# Edits to a minibinder against a bacterial metallo-endopeptidase domain

The target is a lysine-specific metallo-endopeptidase domain-containing protein from bacteria.

Target sequence: MPFQFNIGDHVSPQAGFVEFSAPQHDQLKWCRSKLFKMVAGNLSCDDYFRSLPNSRTLTDLINDSSIWVNYGPGIATPFYGKTYSASGEIGIADSAFRMGRWTVLATIIHELAHVNGAPGRGGDTRAEEAVYHCGLGTSDAYYGLDEVPGTPCYPEYGD

Starting binder sequence: SIVDEMFEDLKQILKRMRKTFAKIAEELKAKGFSEEELKEFRKLARNVMKGLAEAMLKDIEKAMQ

A model of the two together, with the target as the first chain:
């Protein structure tokens, strides 16, 4: 059973993580479907995820029903998401939905890298690199403007 | 000069990003993403490259002061 979206059937232990609204549901269904399509046969993506501290593949993570993706309306711009890796709780910001479903998809991959042990502290680029290795990002960086689509491009990563 | 180096960096980064996004779009097409989905992706990619160029040009303007 795949990772789960909070559509009212979950009470996240993380303050500010709430259920998605009905308009968000169709974007999330698209994201989960396309994530499975993107990961299938993608050795670079699984190899990169295996290199992260918790050593799971992205294939393993997307099939882990203990992972919950929640709406995080309090996540401040310019952040698109937030992860509590110990509990497997992910929040997706309103700003990611405003950018569009490609951004939401990339954010999910980014936050799953944090579930897999990529540090959330400044100066660490491993969650952004996970998006690159899974086929949605670029490895080129300039002033922190190194992800497309769906990761913040500004020095909040370094702070 | 540092300004000349910054202009060269801008050119090289945009060139690589353009190639990377084109490769990504081809791989997504091969995985069966629809033309509508690919058009959305390409539009987002162009907007990202535009934003990057604007940010780098502002830094170049500062270095020229």
């Amino acid at each position: 059973m795949p990772f789960q979206f909070n559509i009212g059937d979950h009470v996240s232990p993380q303050a500010g993580f709430v259920e998605f609204s009905a308009p968000q549901h169709d974007q999330l269904k698209w994201c989960r479907s396309k994530l499975f399509k993107m990961v299938a046969g993608n050795l670079s993506c699984d190899d990169y995820f295996r290199s992260l501290p918790n050593s799971r593949t992205l294939t393993d993570l997307i099939n882990d029903s203990s992972i919950w993706v929640n709406y995080g309306p309090g996540i401040a711009t310019p952040f698109y998401g937030k992860t509590y890796s110990a509990s497997g709780e992910i929040g997706i910001a309103d700003s990611a939905f405003r950018m569009g479903r490609w951004t939401v998809l990339a954010t999910i991959i980014h936050e799953l890298a944090h579930v897999n042990g990529a540090p959330g502290r400044g100066g660490d680029t491993r969650a952004e690199e996970a998006v690159y290795h899974c086929g949605l990002g670029t490895s080129d960086a300039y002033y922190g403007l190194d992800e497309v689509p769906g990761t913040p491009c500004y020095p909040e990563y370094g702070d | 000069s540092i300004v000349d180096e910054m202009f060269e960096d801008l050119k090289q980064i945009l060139k690589r990003m353009r190639k990377t996004f084109a490769k990504i779009a081809e791989e997504l097409k091969a995985k069966g993403f629809s033309e509508e989905e690919l058009k959305e992706f390409r539009k987002l990619a162009r907007n990202v490259m535009k934003g990057l160029a604007e940010a780098m040009l502002k830094d170049i303007e500062k270095a020229m002061q």

Every structure and outcome below is computed, and none has been measured in an experiment.

Design 1. Could T20->H, in the binder's first helix, weaken the interaction with the target? Result: Yes, it is predicted to weaken it. The small threonine rests against target T138, and with histidine the binder has no reliable placement. The ring may be too bulky here. The starting design remains the running best.

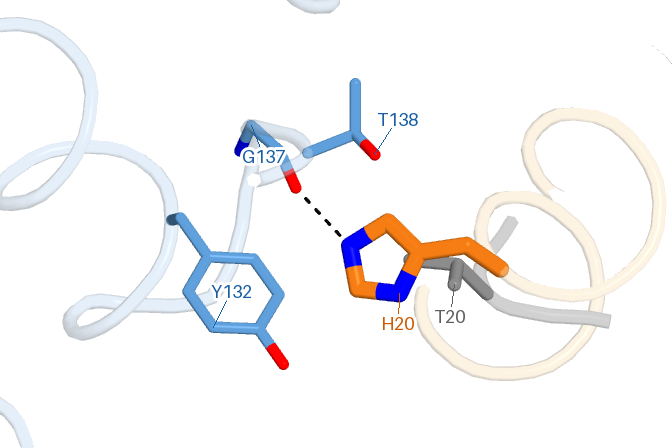
T20->H beside target Y132, G137 and T138, with the old side chain gray, the new one orange and target residues blue. Here and below, any dashes link polar atoms that lie close in one sampled model; the text follows the consensus of the predictions, so the two can differ.

Design 2. If we swap in L28->I and A55->W, does the binder hold onto the target any differently? Result: Yes, it is predicted to lose much of its hold. L28, in the first helix, lies against target W102, while A55, in the second, just grazes target L145. The variant cannot be placed with confidence. Either isoleucine's different branching or tryptophan's bulk could spoil the fit, and neither edit is kept.

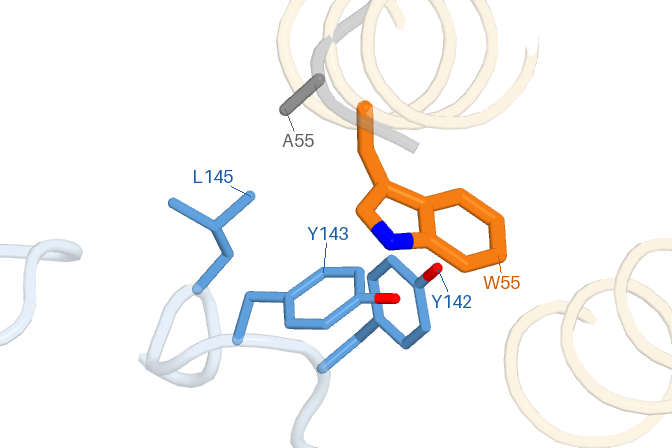
A55->W overlaid on the earlier pose, near target Y142, Y143 and L145.

Design 3. Is the effect of L28->M with L52->V on affinity enhancing, neutral or detrimental? Result: Strongly detrimental, as modelled. Binder L28 meets target W102, and L52, in the second helix, meets target Y142 and L145. Both replacements are hydrophobic, yet no clear binding mode emerges, which suggests that shape matters at one or both sites. The leucines stay.

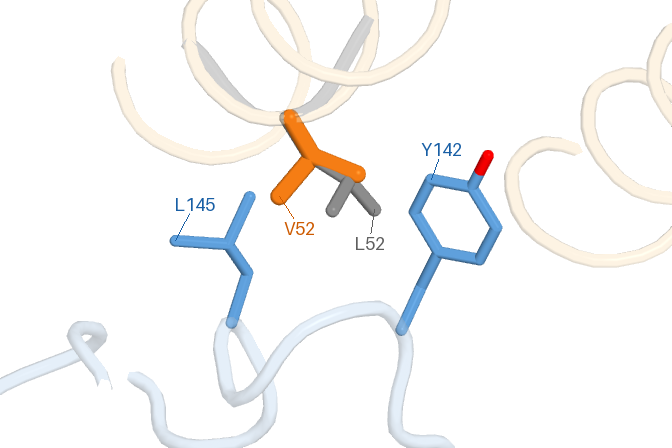
L52->V overlaid on the earlier pose, near target Y142 and L145.

Design 4. On a budget limited to variants that improve binding, does E40->Y with L52->F qualify? Result: It doesn't; predicted binding drops sharply. E40, in the second helix, forms a salt bridge with target R101 that neutral tyrosine cannot make. Phenylalanine may also crowd target Y142 and L145. With no dependable pose, the two explanations cannot be separated.

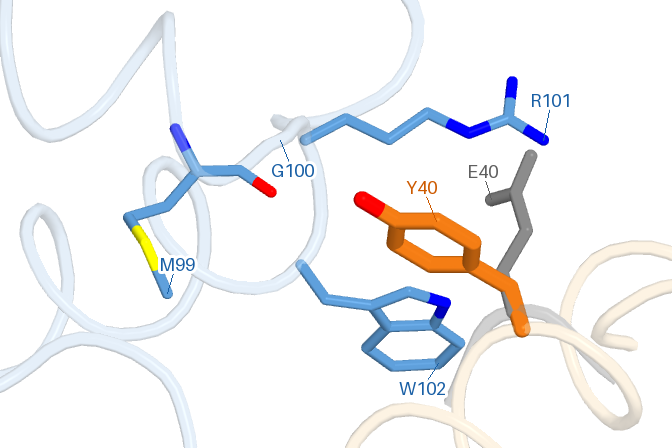
E40->Y overlaid on the earlier pose, near target M99, R101 and W102.

Design 5. Should F33->W with V48->F go into the affinity-maturation round? Result: No; the pair is predicted to undermine binding badly. F33, in the binder's loop, nestles among target K34, K37, M38 and W102, while V48, in the second helix, touches the target's own V148. Both edits add bulk, perhaps more than there is room for, and the variant's position is uncertain.

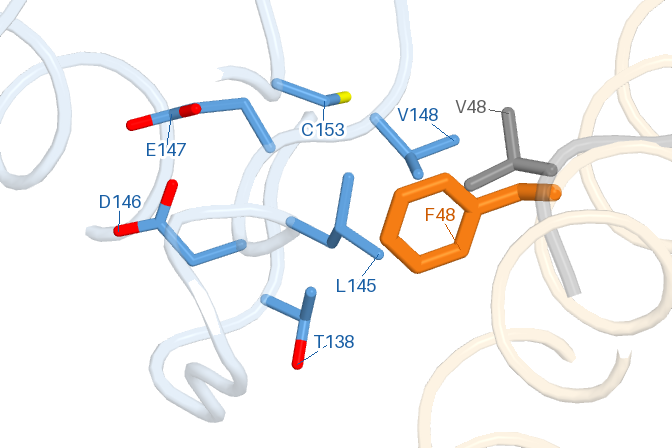
V48->F overlaid on the earlier pose, near target T138, L145 and V148.

Design 6. Could F33->S weaken the interaction? Result: Yes, it is expected to weaken it greatly, and it is dropped. Small, polar serine cannot cover the surface that phenylalanine covers around target M38 and W102, and no convincing complex forms. Since this edit stands alone, it points to the ring as an anchor.

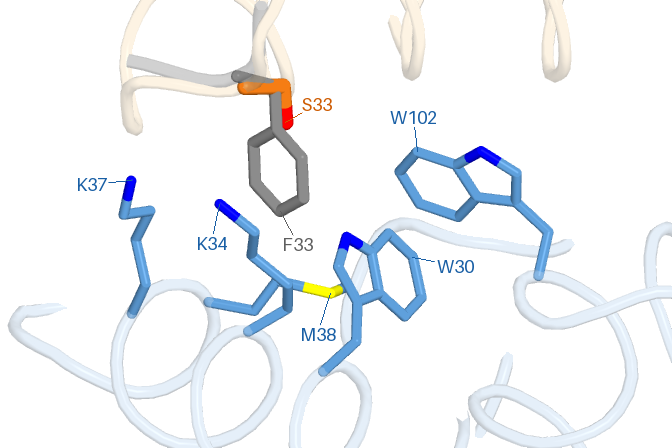
F33->S overlaid on the earlier pose, among target K34, K37, M38 and W102.

Design 7. With F33->L and D59->I swapped in, does the binder hold on any differently? Result: Yes, its predicted hold loosens, so neither is kept. Binder F33 loses its ring, and D59, which skims target Y142 and Y143 from the second helix, loses its charge. The new contacts are unresolved. The loss is milder than with F33->S, so leucine may partly fill the pocket, though the second edit clouds the comparison.

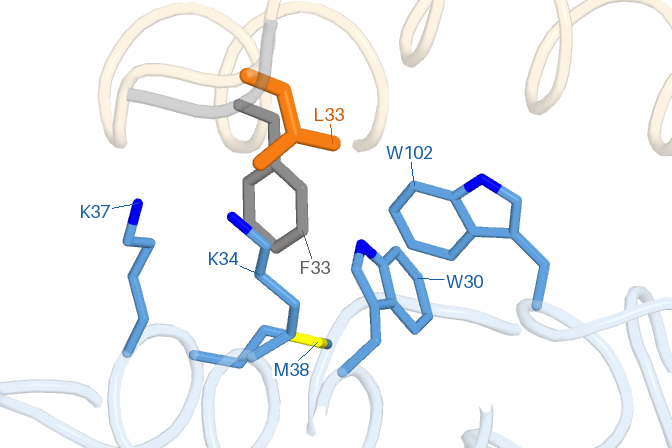
F33->L overlaid on the earlier pose, among target K34, K37, M38 and W102.

Design 8. How does F41->I with L52->V classify: enhancing, neutral or detrimental? Result: Detrimental to predicted affinity, by a wide margin. F41, in the second helix, leans on target W102, and binder L52 on target Y142 and L145. Shrinking both may leave gaps, although there is no trustworthy pose to check. The starting design is still the running best.

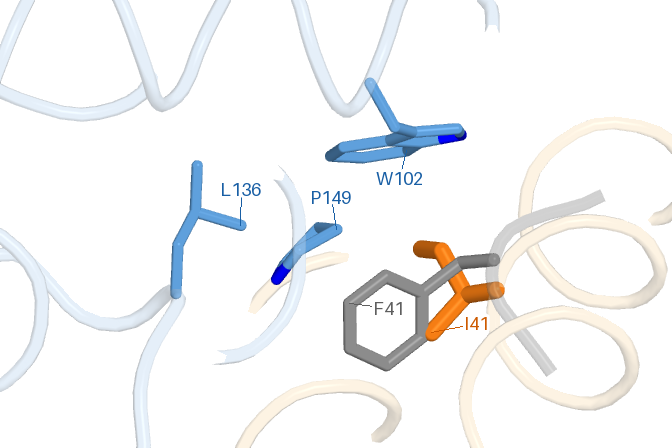
F41->I overlaid on the earlier pose, near target W102, L136 and P149.

Design 9. If only improved binders make the budget, does K31->L qualify? Result: It qualifies; predicted binding rises substantially. K31, at the end of the first helix, lies against target K37 and M38, and leucine keeps the M38 contact. It plausibly helps by removing a positive charge beside the target's lysine while giving the methionine a nonpolar partner. Binder R16 and L44 stop packing against target D140 and P149, respectively, but this becomes the running best.

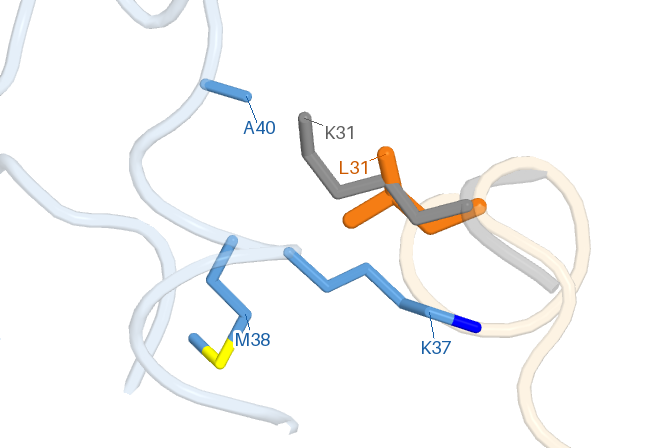
K31->L beside target K37, M38 and A40.

Design 10. Should T20->V with L28->K advance to affinity maturation? Result: No; modelled binding suffers severely. Binder T20 touches target T138, and binder L28 now sits against target M38 and W102. The variant has no settled placement. Burying a charge in that nonpolar patch is a likely cost, though losing threonine's hydroxyl could also contribute.

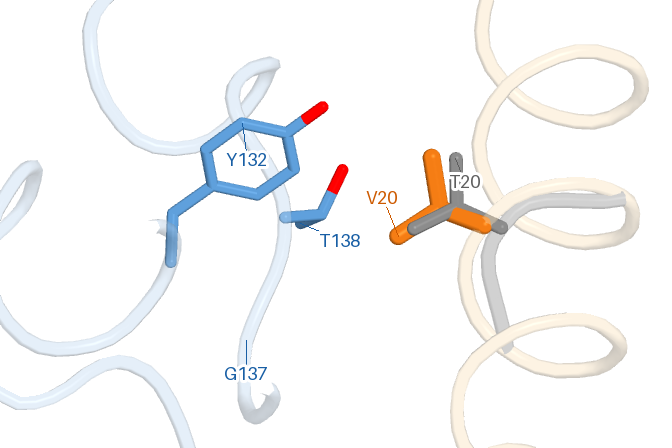
T20->V overlaid on the earlier pose, near target Y132, G137 and T138.

Design 11. Could I24->Q with L52->V weaken the interaction? Result: Unlikely; the pair is predicted to strengthen it, and both join the running best. I24, in the first helix, covers target loop residues G135 and L136. Glutamine preserves that packing and adds hydrogen bonds to the backbone of target G135 and G137. Binder L52 has no consistent partner by this stage, whereas valine reaches target V148. Elsewhere, binder R16 and D59 gain packing against target D140 and Y142, while binder T20 leaves target T138. The hydrogen bonds are an appealing explanation, but neither edit is tested alone.

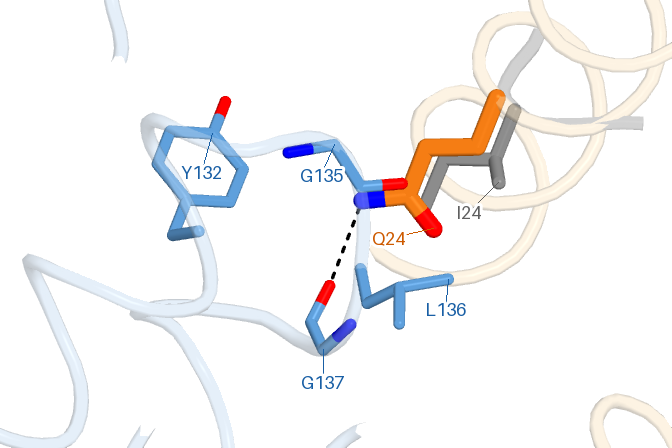
I24->Q beside target Y132, G135, L136 and G137.

Design 12. If we swap in L44->Y and K50->M, both in the second helix, does the hold change? Result: Yes, the binder is predicted to hold on better, and both edits carry forward. Where leucine touches only target W102, tyrosine also reaches T103 and A106 and hydrogen bonds to the G137 backbone. Binder M17 and N47 pick up target T138 and M99, respectively. Position 50 makes no lasting contact before or after, so the contacts point toward tyrosine's ring and hydroxyl, without ruling out a role for methionine.

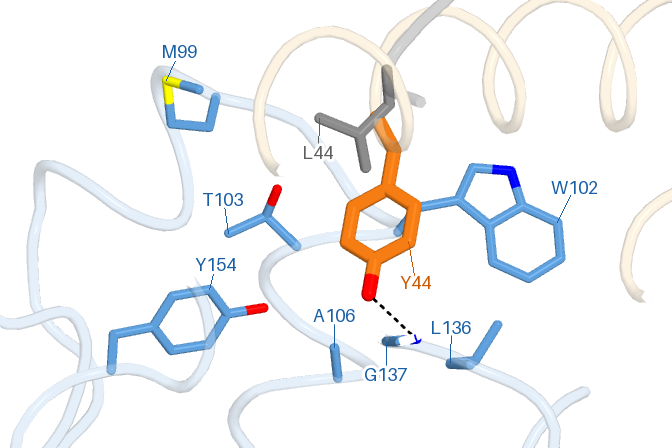
L44->Y among target W102, T103, A106 and G137.

Design 13. Is L31->I enhancing, neutral or detrimental? Result: Neutral for predicted affinity, so leucine stays. Both residues make a backbone hydrogen bond with target K37, and isoleucine adds packing against target K37 and M38. The extra contact brings no evident gain, suggesting that either nonpolar shape serves.

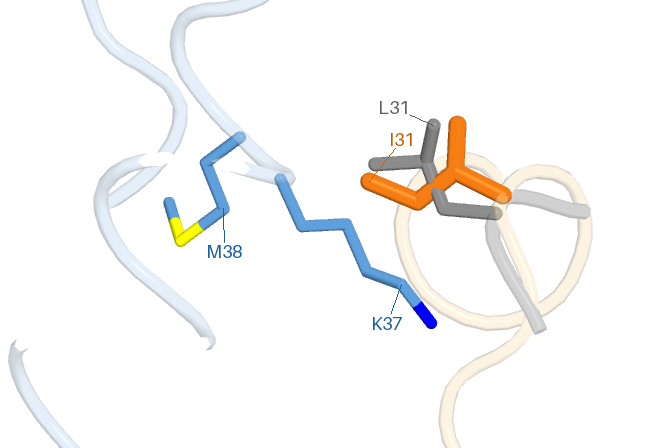
L31->I beside target K37 and M38.

Design 14. Does Q24->S with V48->R earn a place in a budget reserved for better binders? Result: It doesn't; computed binding is flat. Binder Q24 packs against the target loop, now bonding to the backbone of L136 and G137, whereas serine bonds only to that of G135. Binder V48 merely brushes target T138, while arginine forms a salt bridge with target E128. The binder shifts, and its Y44 switches its hydrogen bond from target G137 to L136. Gains and losses may cancel.

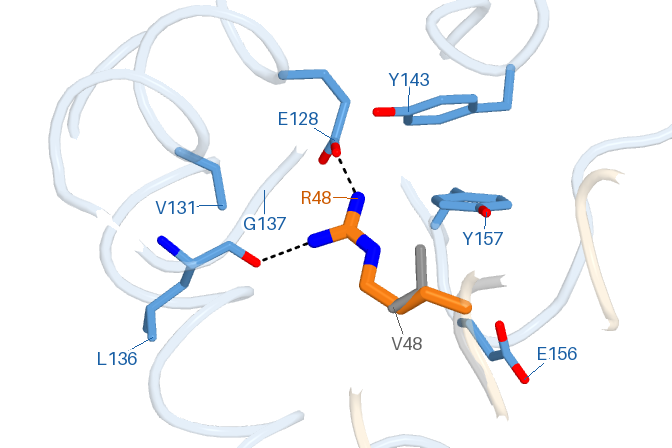
V48->R near target E128, V131, L136 and G137.

Design 15. Should F21->D with F41->I go into the maturation round? Result: No; predicted binding falls steeply. F21, in the first helix, rests on target G137, while aspartate instead hydrogen bonds to target Y132. Isoleucine retains F41's partners, target W102 and L136. The pose moves, however, separating binder M17 from target T138 and binder L28 from target W102, and breaking binder L31's bond with target K37. Putting a charge in place of a nonpolar ring may be costly, but F41->I also appears in design 8 and could share the blame.

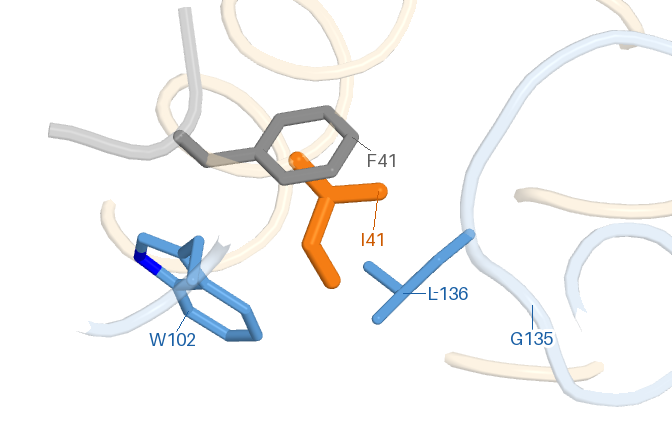
F41->I beside target W102, G135 and L136.

Design 16. Could L28->Y weaken the interaction? Result: Yes, the modelled interaction is weaker, and leucine stays. Tyrosine keeps leucine's contacts with target M38 and W102, adds L136 and hydrogen bonds to the G135 backbone. But the binder shifts: its Q24 loses the bond to target L136, its F33 leaves target K37, and its D59 stops packing against target Y142. The larger ring seems to gain local contacts at the expense of the overall fit.

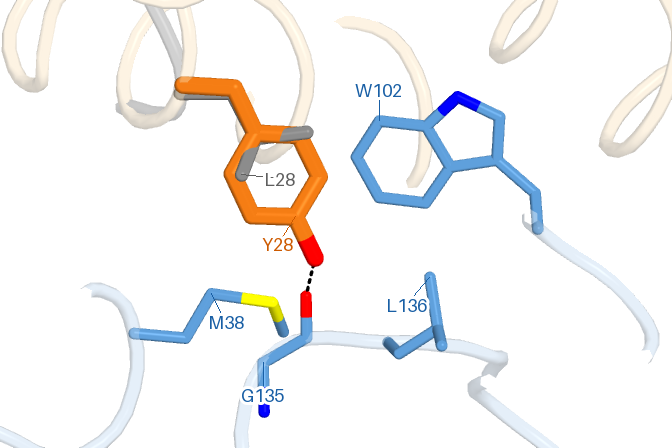
L28->Y among target M38, W102, G135 and L136.

Design 17. With E40->W swapped in, does the binder hold on any differently? Result: Not really; the predicted hold is about the same, and the running best is unchanged. The salt bridge with target R101 gives way to packing against target R101 and D159. The pose shifts, and binder D59 loses its packing with target Y142. An aromatic ring against arginine may make up for the lost charge pair.

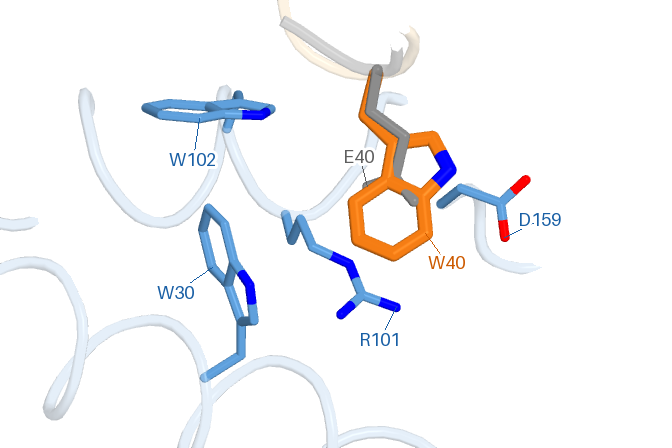
E40->W near target W30, R101, W102 and D159.

The overall best is design 12, which carries I24->Q, K31->L, L44->Y, K50->M and L52->V. It is predicted to bind far better than the starting design, with a confidently modelled interface.

Final binder sequence: SIVDEMFEDLKQILKRMRKTFAKQAEELKALGFSEEELKEFRKYARNVMMGVAEAMLKDIEKAMQ

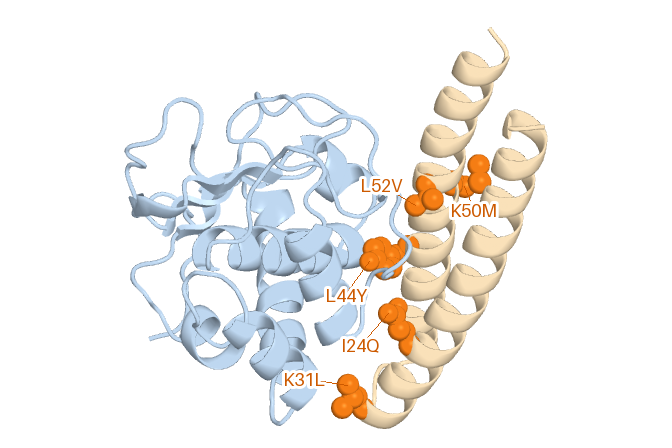
The final complex, with the target pale blue, the binder pale orange and side chains that differ from the start as orange spheres.

So what does this target want from a binder? The predictions favor a closely fitted nonpolar cluster around target M38 and W102, supplied by binder L28, F33 and F41. Single edits support leucine at 28 and phenylalanine at 33, while the case for F41 rests on paired edits. At binder position 31, beside target K37, they favor leucine or isoleucine over lysine.

Along the target's G135 to G137 loop, the predictions favor side chains that both pack and hydrogen bond to the backbone, as binder Q24 and Y44 do, though each arrives with a second edit. Binder R16, E37 and E40 pair with target D140, K34 and R101, respectively, and position 40 also tolerates tryptophan. Binder A55, M56 and D59 gather around target Y142.

The predictions argue against histidine at binder position 20, tyrosine at 28 and serine at 33, and, less directly, against a charge at 21 or 28. They favor added contacts only when the rest of the interface stays well seated.